# Fitting a nanobody to a CENP-V/GFA domain

The surface this nanobody covers lies on a CENP-V/GFA domain-containing protein from Alphaproteobacteria. It is built mainly from strands rich in nonpolar side chains and loops that offer glycines, serines and an arginine. All structures and binding outcomes here are computed, not measured in a laboratory.

Target sequence: MTDARCSCGALALSLAGPPALVAACHCIDCQRRTGAPFGVGAFYPTDTVAISGRPKEFVRDGGSGAKVRNYFCPDCGSTVYWRADRLPAMIGVAVGAIADPKFRPPAMSVFEQSKHVWVEITDAEHFEQGSAAKASR

Starting nanobody: QVQLVESGGGLVQPGGSLRLSCAASGFTVRSSVMTWVRQAPGKGPEWIAVIFLGGMTYRTDSTKGRFTISRDNAKNTLYLQMTSLKPEDTALYYCAKDAYTDFEIEYRGPGTQVTVSS

Here is the predicted structure of the unmutated complex.
Amino acid sequence: MTDARCSCGALALSLAGPPALVAACHCIDCQRRTGAPFGVGAFYPTDTVAISGRPKEFVRDGGSGAKVRNYFCPDCGSTVYWRADRLPAMIGVAVGAIADPKFRPPAMSVFEQSKHVWVEITDAEHFEQGSAAKASR
Amino acid sequence: QVQLVESGGGLVQPGGSLRLSCAASGFTVRSSVMTWVRQAPGKGPEWIAVIFLGGMTYRTDSTKGRFTISRDNAKNTLYLQMTSLKPEDTALYYCAKDAYTDFEIEYRGPGTQVTVSS
């Protein structure tokens, strides 16, 4: 059982079982959303996630026109999780909201074309763009 | 060049079975988030199943466990095994390679038509 929460604790998640994927993303959207040089997400089946508190939703368009819904604490501003309408069975959880330095490392590091040159993600599979092996998007 | 090509669709009677295939080139299926999606006439796309890099699979509740996603890494091919087919399963079925952070479709195939009718 893994827990995640916003800075003030008003928005919290209980996570059962392991994530299906942990990934680092260097795209500009992830940089802006996190306020850090990259974001790290852990992706769980929706039915393994219990949510407590009342998040505020920020909706953006994804690349294909489907919506991506970020959920943040209206009191402290921390984004804790997100959902993509394209794949409703999964929830993305901010690894920073888990805040466990022993949490498993990302298996993939993507959109490295936007990666800060001083950032290094060790032991992950690396991609200049999404998860395609250097192929054009 | 990334390419996804579906096959195995067709006309089938209610209660029948089909196995759809998705041959991939230009990337490795084992290292990707891969999905099956269907789209019935006049409806929006519906996600069916996903397989992750480590082999974990998840599927939509709407098919009540009748459809199973799998892959053959040696053949770089994705599959959807469909059983107990019903008329409401009639749709264009296509495979997709998803972006793993927001699950946007990076690439999709043209699809294979499945028609379930007597």
């Amino acid at each position: 059982m893994t827990d995640a929460r916003c800075s003030c604790g008003a928005l919290a998640l209980s996570l059962a079982g392991p994530p299906a994927l942990v990934a680092a993303c260097h795209c500009i959207d992830c940089q802006r959303r996190t306020g850090a040089p990259f974001g790290v997400g852990a992706f769980y089946p929706t039915d393994t996630v219990a949510i407590s508190g009342r998040p505020k939703e920020f909706v953006r368009d994804g690349g294909s026109g489907a919506k991506v819904r970020n959920y943040f604490c209206p009191d402290c501003g921390s984004t804790v999780y997100w959902r993509a309408d394209r794949l409703p069975a999964m929830i993305g959880v901010a690894v920073g909201a888990i805040a466990d330095p022993k949490f498993r490392p990302p298996a993939m590091s993507v959109f490295e074309q936007s990666k800060h040159v001083w950032v290094e993600i060790t032991d992950a599979e690396h991609f200049e763009q999404g998860s395609a092996a250097k192929a054009s998007r | 060049q990334v390419q996804l090509v579906e096959s195995g669709g067709g006309l089938v009677q209610p209660g029948g079975s089909l196995r759809l295939s998705c041959a991939a080139s230009g990337f490795t299926v084992r290292s990707s988030v891969m999905t099956w999606v269907r789209q019935a006439p006049g409806k929006g796309p519906e996600w069916i199943a996903v397989i992750f890099l480590g082999g974990m699979t998840y599927r939509t509740d709407s098919t009540k466990g009748r459809f199973t996603i799998s892959r053959d890494n040696a053949k770089n091919t994705l599959y959807l095994q469909m059983t107990s087919l019903k008329p409401e399963d009639t749709a264009l079925y296509y495979c997709a390679k998803d972006a793993y952070t927001d699950f946007e479709i990076e690439y999709r195939g043209p699809g294979t038509q499945v028609t379930v009718s007597s």

Numbering runs sequentially along each chain and follows no antibody scheme. Every swap is made in the binder, whose binding loops are CDR1, CDR2 and CDR3. Each trial starts from the best design so far and is judged against it.

## Trial 1: Position 104

Glu104 in CDR3 touches target Gly62 and hydrogen-bonds to target Gly63 and Ser64. Is glutamate 104 to tyrosine worth synthesizing for tighter binding?

Prediction: No, it probably binds worse. No reliable bound structure emerges, but a bulky ring may be unable to reproduce the carboxylate's hydrogen bonds.

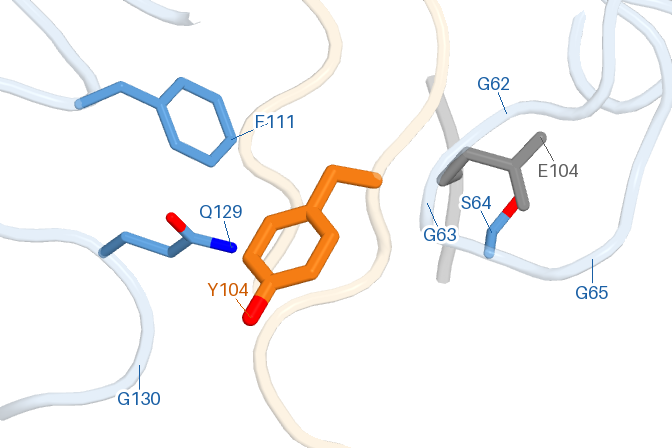
Glutamate 104 to tyrosine, with the old side chain gray, the new one orange, and target residues including Gly62, Gly63 and Ser64 blue. Dashes in these pictures mark polar contacts in a single prediction; the description keeps to bonds found in a majority of the models.

## Trial 2: Positions 100 and 101

In CDR3, Tyr100 rests against target Leu21, Ala23, Met108 and Val110, while Thr101 meets target Cys25. Does tyrosine 100 to asparagine with threonine 101 to phenylalanine improve binding?

Prediction: No, the pair is expected to bind worse. Its placement is uncertain, and neither swap can be blamed individually.

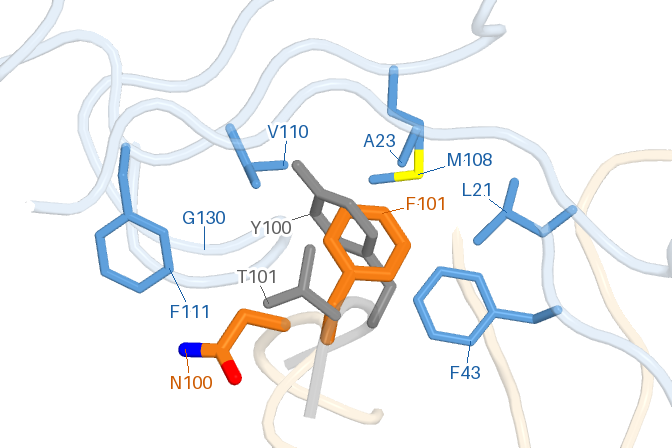
Tyrosine 100 to asparagine and threonine 101 to phenylalanine, near target Leu21, Ala23 and Phe43.

## Trial 3: Positions 100 and 104

The binder's Tyr100 covers nonpolar strand residues, and its Glu104 holds the target loop at Ser64. Would tyrosine 100 to asparagine with glutamate 104 to aspartate be preferred?

Prediction: No, the two designs bind about equally in the model, so these swaps are not kept. Asn100 touches target Phe111, Asp104 keeps hydrogen bonds to target Gly63 and Ser64, and binder Asp102 gains contact with target Val68. A shorter carboxylate seems able to serve this loop.

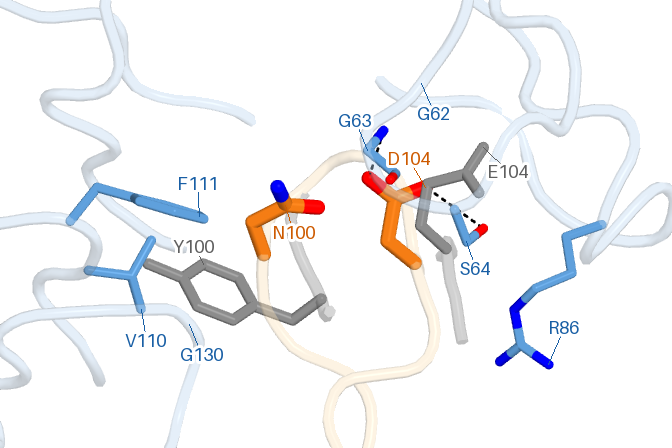
Tyrosine 100 to asparagine and glutamate 104 to aspartate, near target Gly63, Ser64 and Phe111.

## Trial 4: Position 52

Phe52 in CDR2 sits against target Ala20, Leu21 and Met90. Does phenylalanine 52 to leucine favor or disfavor binding?

Prediction: It strongly disfavors modelled binding, leaving no dependable pose. Leucine is also hydrophobic, so the patch probably needs the ring's size or flat shape.

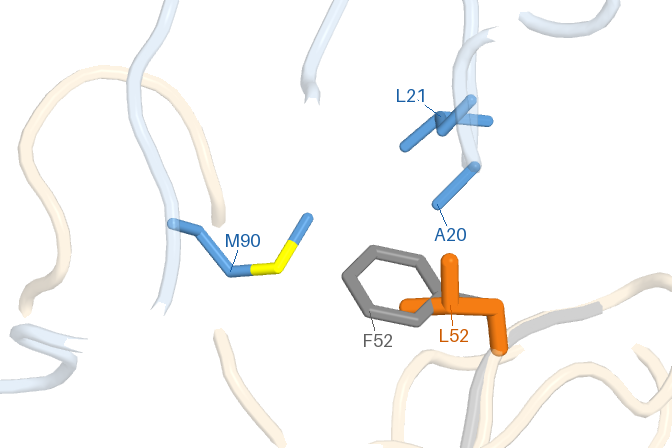
Phenylalanine 52 to leucine, laid onto the earlier design's pose beside target Ala20, Leu21 and Met90.

## Trial 5: Positions 58 and 107

Tyr58 in CDR2 contacts target Ala20, Pro45 and Met90, whereas Tyr107 in CDR3 only grazes target Ala132. With tyrosine 58 to leucine and tyrosine 107 to glutamine, does binding go down?

Prediction: Yes, it is predicted to drop. The complex is too uncertain to show which lost ring matters.

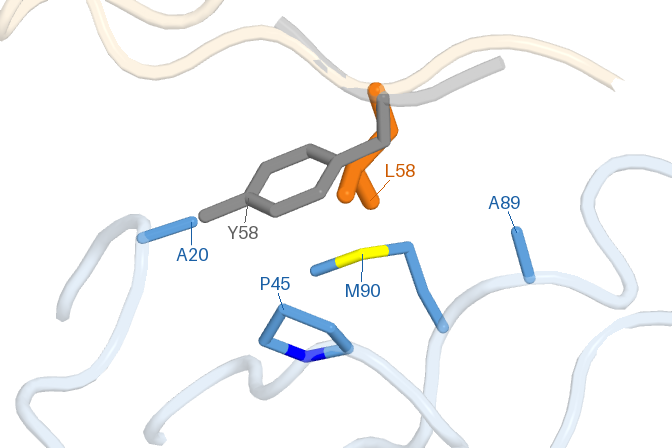
Tyrosine 58 to leucine, among target Ala20, Pro45, Ala89 and Met90.

## Trial 6: Position 53

Leu53 in CDR2 touches target Leu21 and Met108. What happens to binding with leucine 53 to proline?

Prediction: Computed binding improves, and this becomes the best design so far. Pro53 retains only target Met108, so contacts do not explain the gain. Proline restricts the backbone and may steady CDR2 in a useful shape.

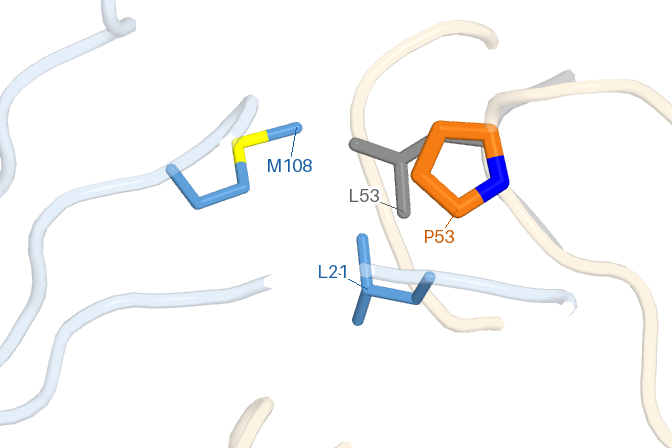
Leucine 53 to proline, beside target Leu21 and Met108.

## Trial 7: Positions 52, 100 and 102

With Pro53 in the binder, Phe52 still meets target Ala20, Leu21 and Met90. Tyr100 contacts target Leu21, Met108, Val110 and Phe127, and Asp102 brushes target Arg60, Val68 and Ala84. Is it worth making phenylalanine 52 to tyrosine, tyrosine 100 to lysine and aspartate 102 to glycine together?

Prediction: No, far weaker binding is expected, with no trustworthy pose. A hydroxyl and a charge may both sit poorly on nonpolar patches, and glycine may loosen CDR3.

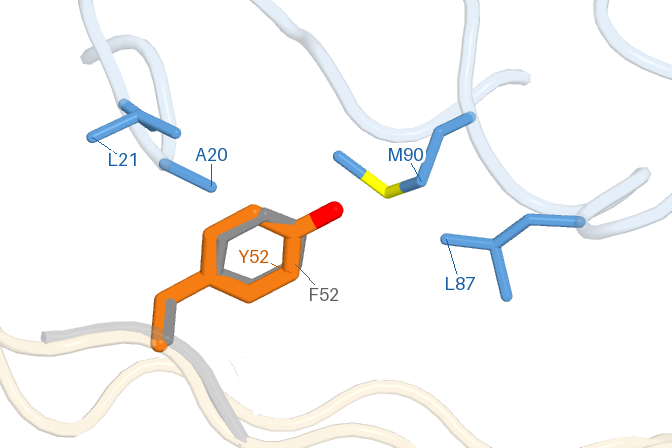
Phenylalanine 52 to tyrosine, laid onto the earlier design's pose near target Ala20, Leu21, Leu87 and Met90.

## Trial 8: Positions 101, 106 and 107

In CDR3, Thr101 touches target Cys25 and Phe43, Glu106 touches target Ser131, and Tyr107 has no lasting partner. Do threonine 101 to leucine, glutamate 106 to methionine and tyrosine 107 to serine together make a better binder?

Prediction: No, modelled binding is worse, and the pose is unresolved. Losing a polar group beside target Ser131 could contribute, though the effects cannot be separated.

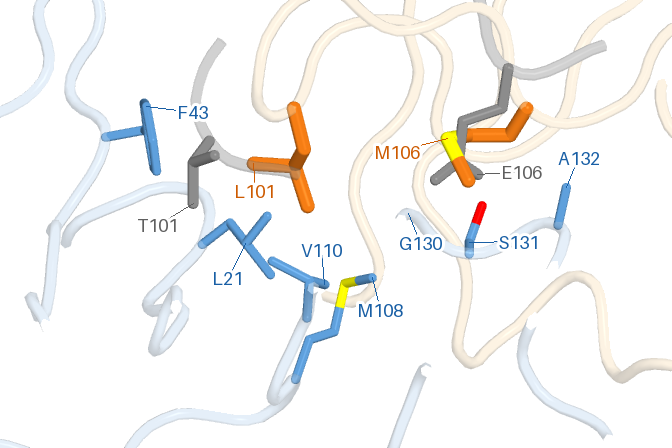
Threonine 101 to leucine and glutamate 106 to methionine, near target Phe43, Gly130 and Ser131.

## Trial 9: Position 100

The binder's Tyr100 spans target Leu21, Met108, Val110 and Phe127. Would tyrosine 100 to histidine be preferred for engaging the target?

Prediction: No, predicted binding is about the same, so tyrosine stays. His100 keeps target Leu21 and Val110, suggesting that a smaller ring supplies enough packing.

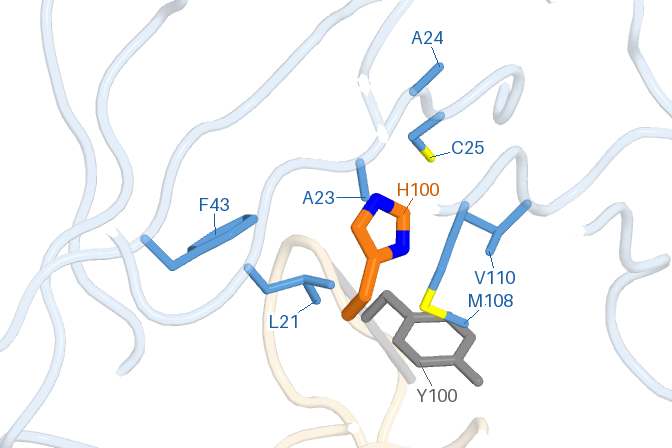
Tyrosine 100 to histidine, near target Leu21, Met108 and Val110.

## Trial 10: Positions 52 and 100

The binder's Phe52 and Tyr100 both lean on target Leu21 and neighboring nonpolar residues. Does phenylalanine 52 to tyrosine with tyrosine 100 to serine favor or disfavor binding?

Prediction: It heavily disfavors computed binding, and no convincing complex forms. Tyr52 is shared with trial 7, which casts suspicion on its hydroxyl, but both variants also lose the ring at binder position 100.

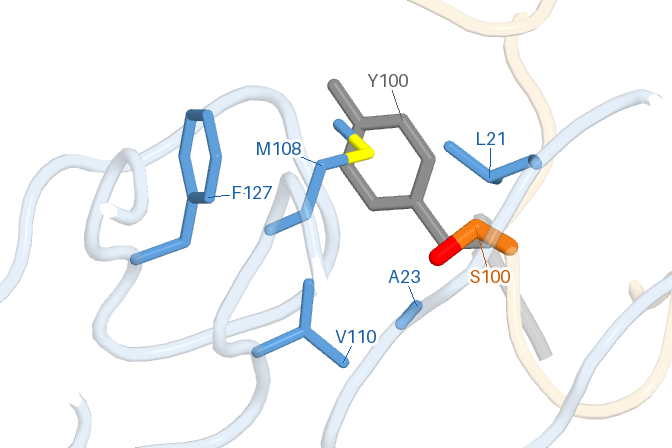
Tyrosine 100 to serine, near target Leu21, Met108, Val110 and Phe127.

## Trial 11: Position 52

The binder's Phe52 lies against target Ala20, Leu21 and Met90. If phenylalanine 52 to leucine is introduced next to Pro53, does binding go down?

Prediction: Yes, it is expected to fall sharply, with no settled pose. Leucine fares badly with either neighbor, strengthening the inference that the phenyl ring itself matters.

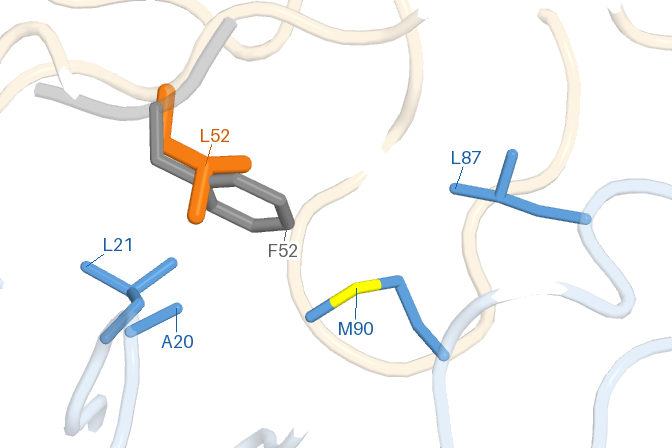
Phenylalanine 52 to leucine, beside target Ala20, Leu21, Leu87 and Met90.

## Trial 12: Positions 101 and 102

The binder's Thr101 meets target Cys25 and Phe43, while its Asp102 only skims target Arg60, Val68 and Ala84. What happens with threonine 101 to phenylalanine and aspartate 102 to histidine?

Prediction: Modelled binding improves greatly, and both swaps carry forward. Phe101 reaches target Ala23, Cys25, Cys30, Gly41, Phe43 and Trp82, and His102 meets target Cys25, Cys27 and Phe111. The rings probably fill a nonpolar hollow, outweighing binder Glu104's lost hydrogen bonds to target Ser64. Phe101 also appears in the weaker variant of trial 2, so its value may depend on its neighbors.

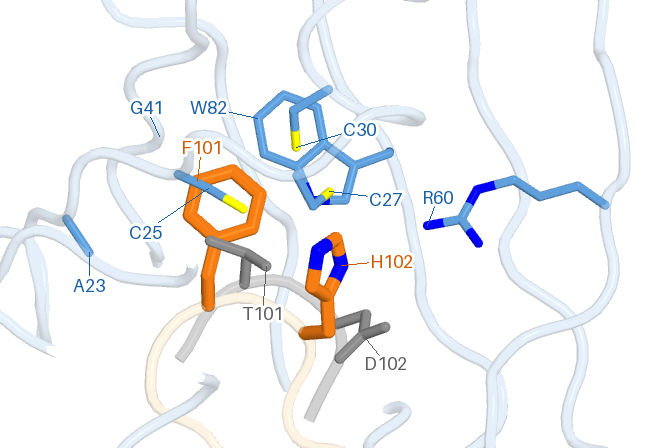
Threonine 101 to phenylalanine and aspartate 102 to histidine, among target Cys25, Cys27, Cys30 and Trp82.

## Trial 13: Positions 58 and 106

The binder's Tyr58 covers target Ala20, Pro45 and Met90, and its Glu106 now hydrogen-bonds to target Gly130 and Ser131. Is tyrosine 58 to methionine with glutamate 106 to aspartate worth synthesizing?

Prediction: No, it is predicted to bind far worse and cannot be placed reliably. Aspartate may be too short for those hydrogen bonds, or flexible methionine may pack less well.

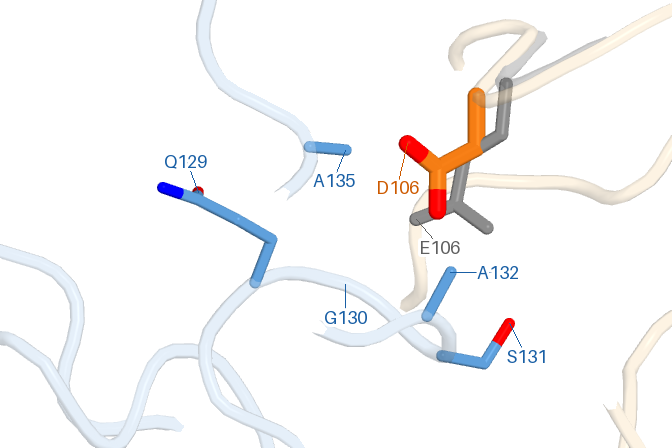
Glutamate 106 to aspartate, beside target Gly130, Ser131 and Ala132.

## Trial 14: Positions 58, 98 and 99

The binder's Tyr58 contacts target Ala20, Pro45 and Met90. In CDR3, Asp98 forms a salt bridge with target Arg86, and Ala99 touches target Gly130. Do tyrosine 58 to leucine, aspartate 98 to leucine and alanine 99 to aspartate together improve binding?

Prediction: Yes, computed binding goes up, and all three are kept. Leu58 meets target Pro45, Ala89 and Met90, Leu98 grazes target Ser131, and Asp99 stays against target Gly130. Binder Glu104 now pairs with target Arg86 and regains a hydrogen bond to target Ser64, perhaps compensating for the lost bridge. Binder Met56 gains target Pro45, while binder Phe52 loses target Leu21. No single swap can take the credit.

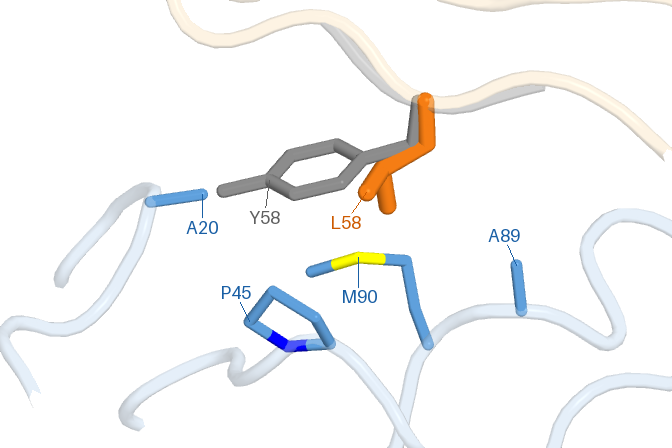
Tyrosine 58 to leucine, near target Ala20, Pro45, Ala89 and Met90.

## Trial 15: Positions 101 and 102

The binder's Phe101 occupies the hollow around target Phe43 and Trp82, and its His102 touches target Cys25, Cys27 and Phe111. Would phenylalanine 101 to methionine with histidine 102 to isoleucine be preferred?

Prediction: No, the best design so far is expected to bind better. Met101 adds a backbone hydrogen bond to target Trp82 but misses target Cys30 and Gly41, while Ile102 shifts to target Gly62 and Val68. CDR3 also loses packing and hydrogen bonds at target Gly130, so the rings may help position the whole loop.

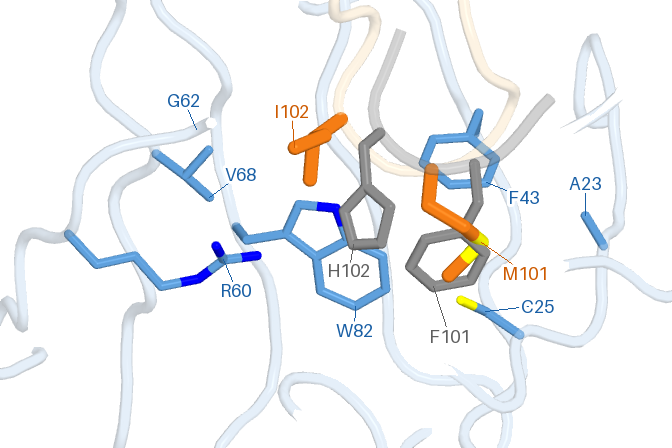
Phenylalanine 101 to methionine and histidine 102 to isoleucine, near target Cys25, Phe43, Val68 and Trp82.

## What the predictions favor

The best design overall comes from trial 14 and is predicted to bind far better than the start. It carries Pro53, Leu58, Leu98, Asp99, Phe101 and His102.

Final nanobody: QVQLVESGGGLVQPGGSLRLSCAASGFTVRSSVMTWVRQAPGKGPEWIAVIFPGGMTLRTDSTKGRFTISRDNAKNTLYLQMTSLKPEDTALYYCAKLDYFHFEIEYRGPGTQVTVSS

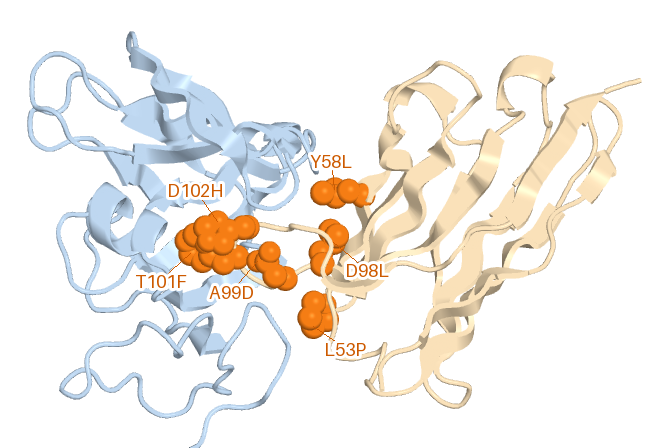
The whole final complex, with the target pale blue, the binder pale orange, and side chains that differ from the start as orange spheres.

On the target's nonpolar face, the predictions favor rings: binder Phe52 against target Ala20 and Met90, and binder Phe101 with His102 around target Cys25, Phe43, Trp82 and Phe111. Binder Trp47, Val50 and Phe103 surround target Leu87, though no trial tests them. Proline is favored at binder position 53, and position 100 accepts tyrosine or histidine. Leu58 is supported only in company with Leu98 and Asp99.

At the target's polar loops, the predictions favor carboxylates: binder Glu104 for target Gly63, Ser64 and Arg86, and binder Glu106 for target Gly130 and Ser131. Binder Lys97 also hydrogen-bonds to that last serine.

The clearest things to avoid in the binder are leucine at 52 and tyrosine at 104. Combined swaps also argue, less directly, against tyrosine at 52, replacing Glu106, or giving up the paired rings at 101 and 102.